User: The target is a DUF4180 domain-containing protein from Eubacteriales. Its site mixes greasy helical side chains with acidic ones, next to a largely polar loop. How can a nanobody cover the hydrocarbon while giving those polar groups partners?

Target sequence: MQSQIINKIPIVRSLESHITSGPAAMDVIASLRYETGASAVVLYKDCLDESFFRLSSKLAGEVLQKFVNYKMRLAIVGDFSHYTSKPLRDFICESNKGSQVGFWHTEEEALAWLNR

Starting nanobody: QGQLVESGGGLVQPGGSLRLSCADAGSAFSGSYMAWYRQAPGKERELVARIGPSGSANYADFVKGRFTISRDNAKSTLYLQMNSLKPEDTAMYYCARESILSRYRPDYWGQGTRVTVSA

Model: Every structure and outcome here is a computed prediction, with no laboratory measurement behind it. Numbering runs sequentially along each chain, without an antibody scheme.

Initially, CDR1 Tyr33 lies against target Asp27, Val28 and Ser31. CDR2 residues 54 to 56 hydrogen-bond to target Asp27, and Arg50 forms a salt bridge with target Glu16. In CDR3, Ile100 covers a hydrophobic patch, while Arg103 and Tyr104 meet the loop.

User: What happens with Ser99Ala and Leu101Tyr in CDR3?

Model: This trial ranks lower than the start, which remains the current lead. Alanine lacks the hydroxyl that bonds to target Glu35. Tyr101 keeps target Thr36, reaches Pro10 and Ile11 and bonds to Glu35 through its backbone, but binder Arg103 and Tyr104 lose loop contacts, possibly outweighing that gain.

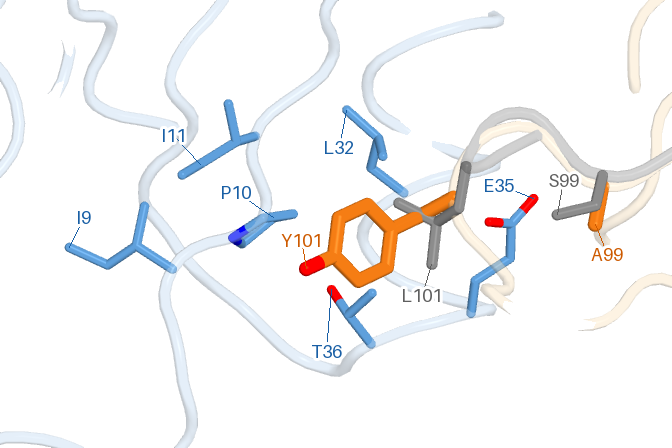
Leu101Tyr and Ser99Ala near target Pro10, Ile11, Glu35 and Thr36, with old side chains gray, new ones orange and target residues blue. Dashes in these pictures mark polar contacts in a single prediction; only those that persist from model to model count as bonds in the text.

User: And Ser27Tyr with Ile100Asn?

Model: The pair is predicted to be severely damaging. Ile100 nestles among target Leu15, Val28, Ser31 and Leu32, its backbone bonded to Glu35. Asparagine manages only Leu15 contact and a hydrogen bond to Ser31, suggesting it is too polar here. Binder Arg50 loses its salt bridge, and CDR1 position 27 its faint contact with target Tyr34.

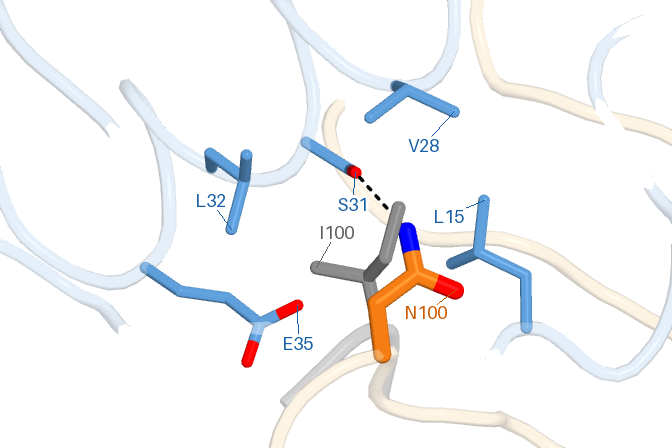
Ile100Asn among target Leu15, Val28, Ser31 and Leu32.

User: How about Glu98Leu with Ile100Leu?

Model: It is inferior by the score. Leu100 preserves isoleucine's contacts, while Leu98 gives up a glancing approach to target Glu35. Binder Pro53 gains target Ala30, but Tyr33 loses its hydrogen bond to the target Val28 backbone, and binder Ser56 and Asn58 lose packing. Neither substitution can be blamed alone.

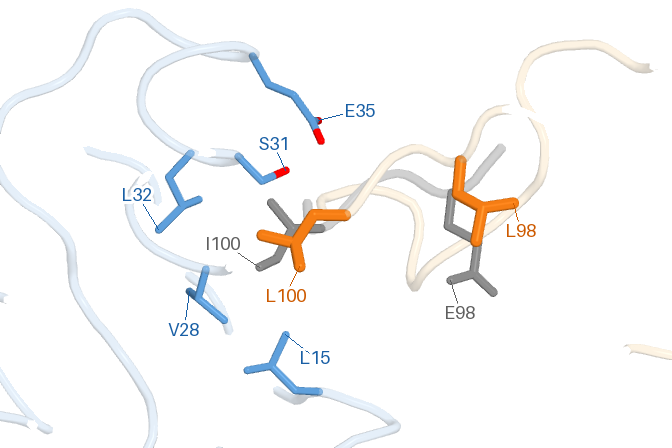
Ile100Leu and Glu98Leu beside target Val28, Leu32 and Glu35.

User: What of Gly52Tyr with Tyr104Ile?

Model: The calculation strongly disfavors them and finds no reliable placement for the nanobody. In the current lead, CDR2 Gly52 grazes target Asp27, and Tyr104 rests on target Leu15, Glu16 and Ser17. A ring replacing glycine may crowd CDR2.

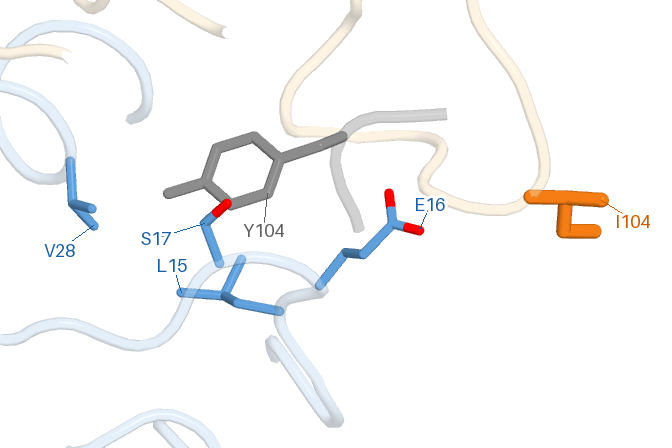
Tyr104Ile laid onto the earlier pose, near target Leu15, Glu16 and Ser17.

User: Gly55Asn and Arg103Glu?

Model: The variant ranks lower. Asn55 loses the backbone hydrogen bond that glycine makes to target Asp27, whereas Glu103 stays against target Ser14 and adds a hydrogen bond. Glycine's flexibility may help CDR2 wrap around the carboxylate, though the charge reversal could also matter.

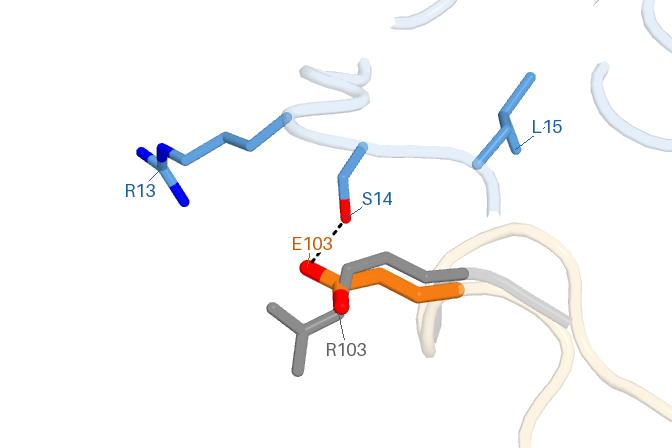
Arg103Glu beside target Arg13, Ser14 and Leu15.

User: How do Gly52Leu and Ile100Val fare?

Model: They are far inferior by the score, with no dependable complex to inspect. Leucine adds bulk near target Asp27, while valine shortens the side chain covering target Val28 and Leu32. Either could plausibly upset the fit.

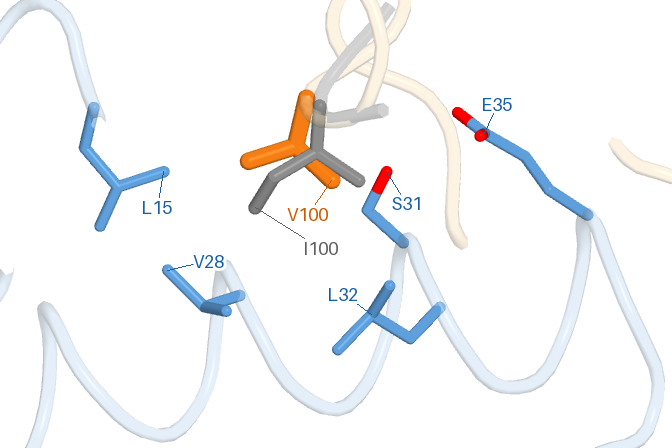
Ile100Val facing target Leu15, Val28, Ser31 and Leu32.

User: What about Ser54Phe with Arg103Ile?

Model: This pair ranks higher and becomes the current lead. Phe54 trades serine's side-chain hydrogen bond to target Asp27 for packing against Met26 and Ala30, while keeping the backbone bond. Ile103 retains target Ser14 and adds Leu15. Both cover more hydrocarbon, a likely benefit, though their shares cannot be separated.

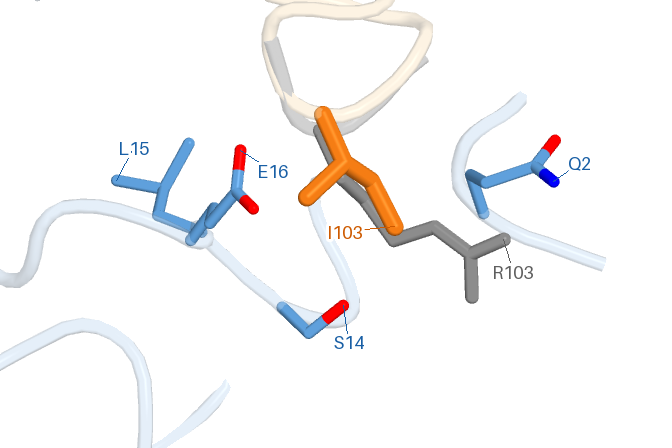
Arg103Ile alongside target Ser14, Leu15 and Glu16.

User: On that background, Gly31Glu and Ser56Ala?

Model: They are predicted to be highly damaging, leaving the binding geometry uncertain. Ser56 touches target Pro23 and offers Asp27 a hydroxyl that alanine lacks. CDR1 Gly31 skims target Ser31 and Tyr34, where glutamate may be hard to accommodate.

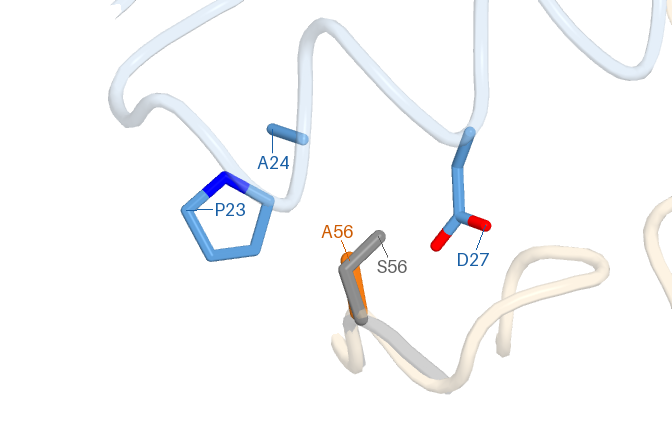
Ser56Ala superimposed on the earlier pose, near target Pro23, Ala24 and Asp27.

User: What follows from Tyr33Asp with Gly55His?

Model: The design ranks far lower and has no trustworthy pose. Tyr33 lies over target Asp27 and Ser31 and bonds to the Val28 backbone. Aspartate removes the ring and might repel Asp27, while His55 adds bulk where glycine just brushes that same acid.

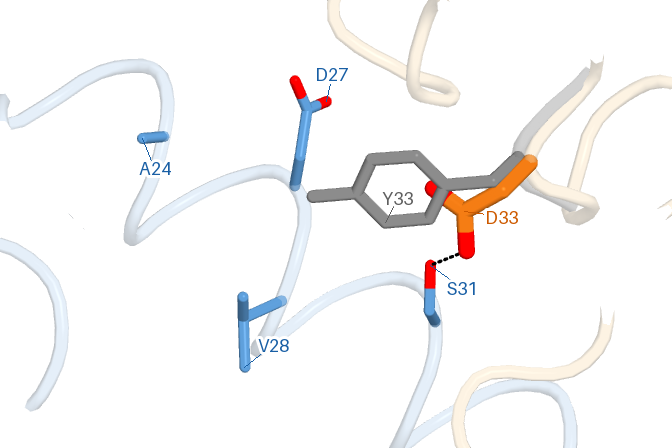
Tyr33Asp opposite target Asp27, Val28 and Ser31.

User: And Arg50Phe with Ile103Thr?

Model: The calculation disfavors this trial. Phe50 still touches target Glu16 and Ser17 but cannot supply arginine's salt bridge or hydrogen bond. Thr103 gives up isoleucine's packing against target Ser14 and Leu15. Although binder Asn58 gains a bond to Ser17, binder Glu98 now sits near target Glu16, a potentially repulsive pairing.

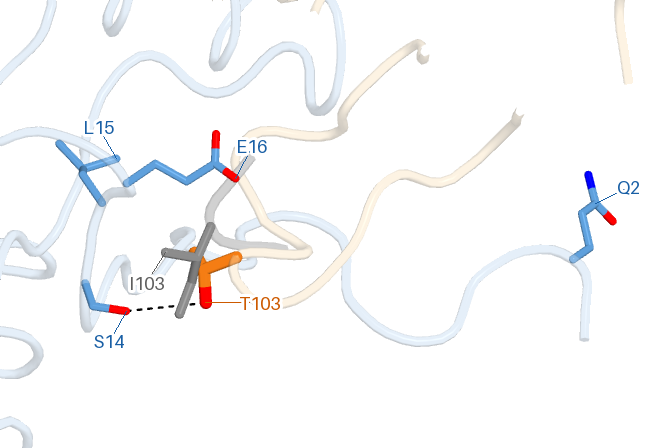
Ile103Thr next to target Ser14, Leu15 and Glu16.

User: What do Tyr33Phe and Ile100His do?

Model: Together they rank much lower. Without its hydroxyl, residue 33 loses the bond to the target Val28 backbone and retains only Asp27 packing. His100 leaves the hydrophobic patch and scarcely reaches target Glu35. The center of the interface appears to loosen on both counts.

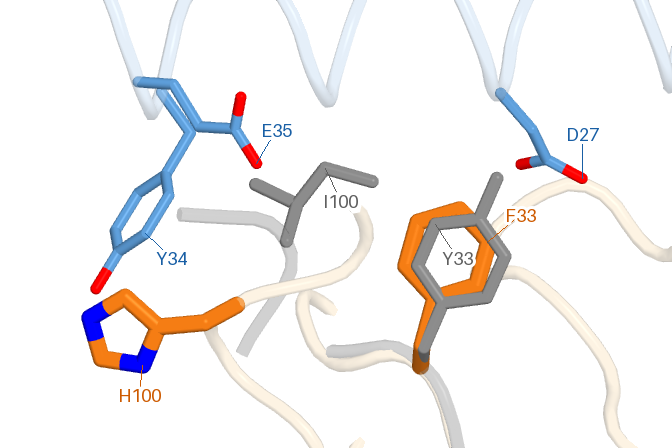
Ile100His and Tyr33Phe near target Asp27, Tyr34 and Glu35, with the old binder laid onto the new pose.

User: Gly31Met and Glu98His?

Model: The result is inferior by the score. Methionine reaches target Ala30 and Tyr34, beyond glycine's light contact, while His98 stays peripheral like the glutamate. However, binder Leu101 loses target Thr36 and Tyr104 loses target Leu15, so the CDR1 gain may come at CDR3's expense.

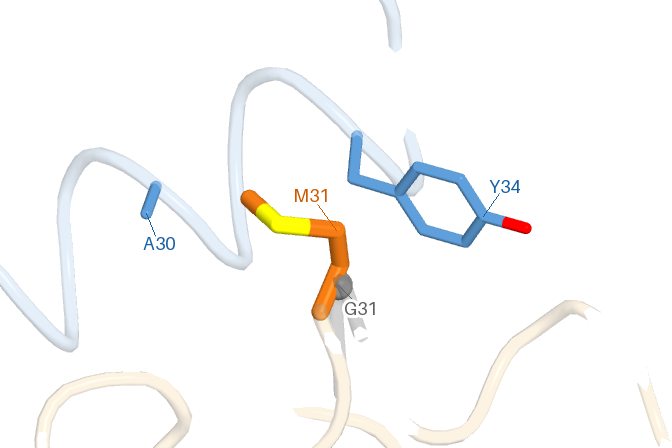
Gly31Met beside target Ala30 and Tyr34.

User: How about Leu101Asn with Arg105Asn?

Model: These are heavily disfavored, and no convincing arrangement emerges. In the current lead, Leu101 contacts target Ser3 and Thr36, with a backbone bond to Ser3, while CDR3 Arg105 has no consistent partner. Losing leucine's nonpolar surface is a plausible cause.

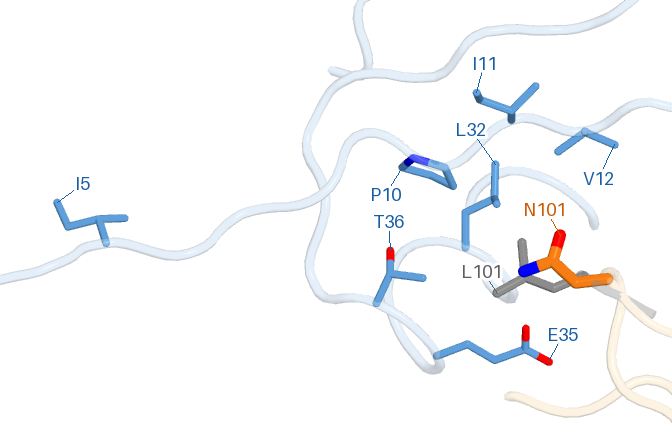
Leu101Asn among target Ile5, Pro10, Val12 and Thr36.

User: What about Pro53Lys with Ile100His?

Model: They are predicted to be very damaging, and the pose is unresolved. Lysine replaces a rigid CDR2 proline resting on target Asp27, and histidine again puts a polar ring where isoleucine meets target Val28 and Leu32. Both changes could contribute.

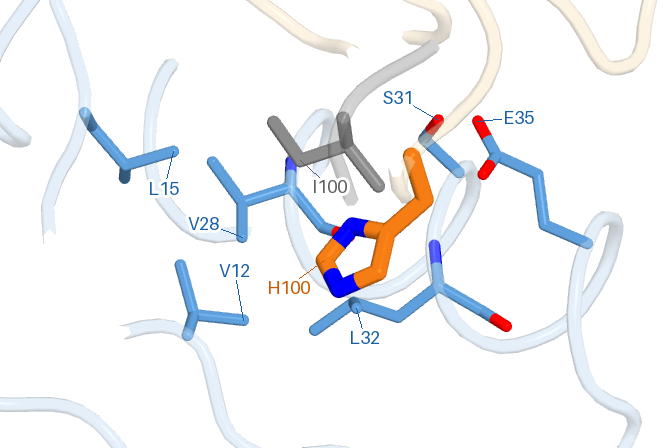
Ile100His placed on the earlier pose, amid target Leu15, Val28 and Leu32.

User: And Pro53Lys with Gly52Ser?

Model: This also ranks far lower, without a credible pose. Ile100 is intact this time, so altering these CDR2 neighbors beside target Asp27 is enough. The glycine-proline pair may set the loop's shape, although neither substitution is tested alone.

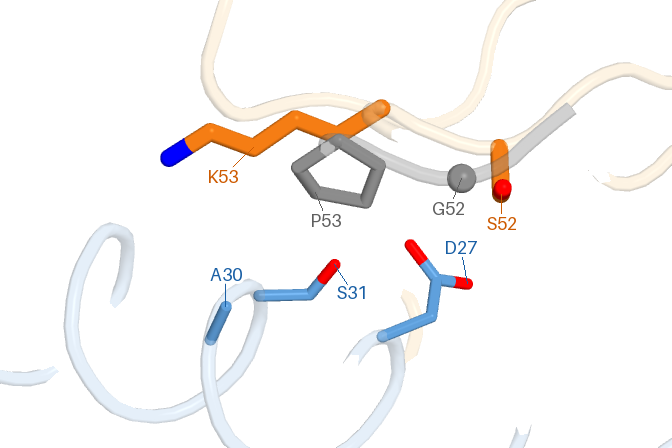
Pro53Lys and Gly52Ser near target Asp27, Ala30 and Ser31.

User: What happens with Tyr104Gly and Arg105Lys?

Model: The calculation favors them, and both enter the current lead. Gly104 surrenders tyrosine's packing along target Leu15 to Ser17 and its bond to the Ser17 backbone. Lys105 only brushes target Gln2, where arginine has no steady partner. Binder Arg50 also loses its Ser17 bond, and Ser56 shifts from target Pro23 to Ala24. These contacts do not explain the improvement.

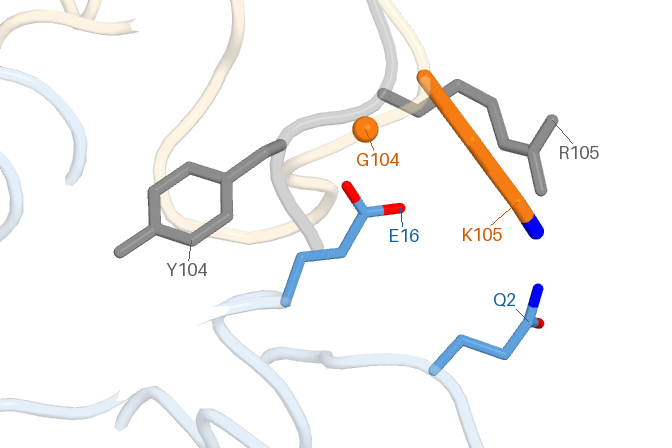
Tyr104Gly and Arg105Lys near target Gln2 and Glu16, with the old binder overlaid on the new pose.

User: How do Ile100Leu and Ile103Ser fare?

Model: They are superior by the score and are carried forward. Leu100 drops target Leu15 but keeps Val28, Ser31, Leu32 and the Glu35 bond. Ser103 replaces isoleucine's packing against target Leu15 and Glu16 with hydrogen bonds to Ser14 and a backbone-to-backbone bond with Glu16. That polar pairing may suit the loop, though its effect is not isolated. Binder Arg50 regains target Ser17 but loses its salt bridge.

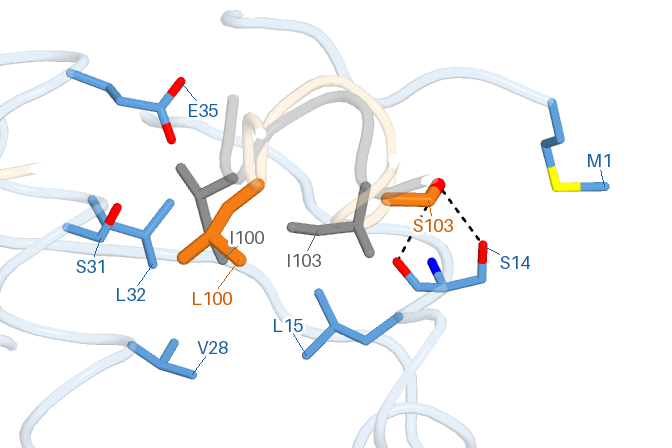
Ile100Leu and Ile103Ser against target Ser14, Leu15, Val28 and Leu32.

User: And Gly31Asp with Gly104Glu?

Model: This trial ranks far below the current lead, with no reliable placement. Binder Gly31 bonds through its backbone to target Ser31, and Gly104 lightly touches target Leu15 and Glu16. Replacing them may restrict the loops while bringing negative charge toward an already acidic site.

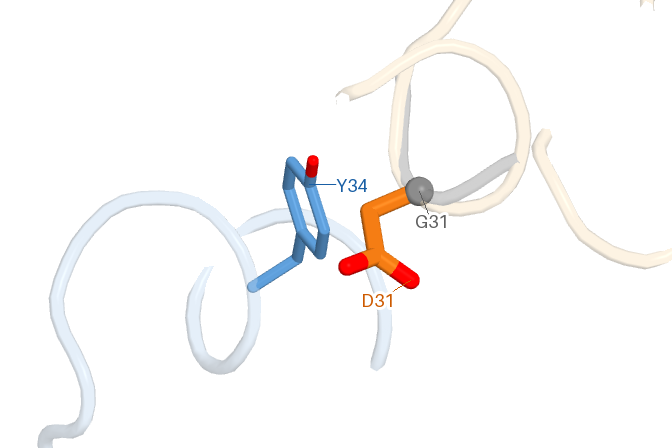
Gly31Asp laid onto the earlier pose, beside target Tyr34.

User: Which design is best overall?

Model: The one carrying Ser54Phe, Ile100Leu, Arg103Ser (by way of isoleucine), Tyr104Gly and Arg105Lys. It ranks far higher than the start and its interface is confidently predicted, though real binding is unknown.

Final sequence: QGQLVESGGGLVQPGGSLRLSCADAGSAFSGSYMAWYRQAPGKERELVARIGPFGSANYADFVKGRFTISRDNAKSTLYLQMNSLKPEDTAMYYCARESLLSSGKPDYWGQGTRVTVSA

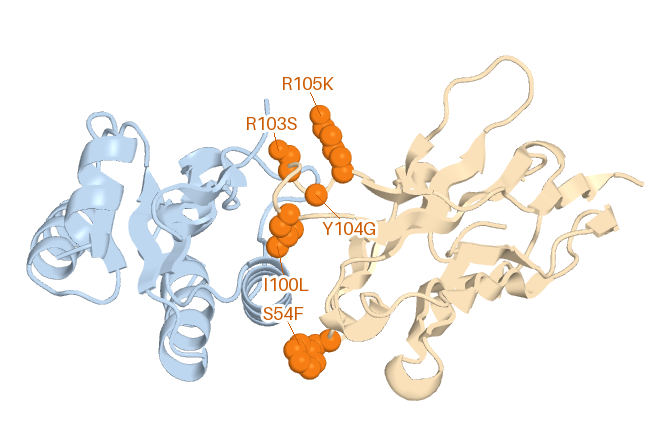
The whole final complex, with the target pale blue, the binder pale orange and side chains differing from the start as orange spheres.

User: So what does this target want from a binder?

Model: The predictions favor an aliphatic leucine or isoleucine at binder position 100, over target Val28 and Leu32, supported by the ring and hydroxyl of Tyr33 and by Leu101 against target Thr36. The helix's acids receive hydrogen bonds: target Asp27 from the CDR2 backbone and Ser56, and target Glu35 from Ser99 and the backbone of residue 100.

Around that center, the favored design puts Phe54 over target Met26 and Ala30, and meets the target loop with hydrogen bonds from Arg50 and Ser103, followed by a small Gly104 and by Lys105 against target Glu16.

Because substitutions come in pairs, individual preferences are inferences. The predictions argue against polar replacements at binder positions 100 and 101, disturbing Gly52, Pro53 or Gly55, and adding acids at 31, 33 or 104. They favor covering the helix's hydrocarbon while keeping its carboxylates hydrogen-bonded.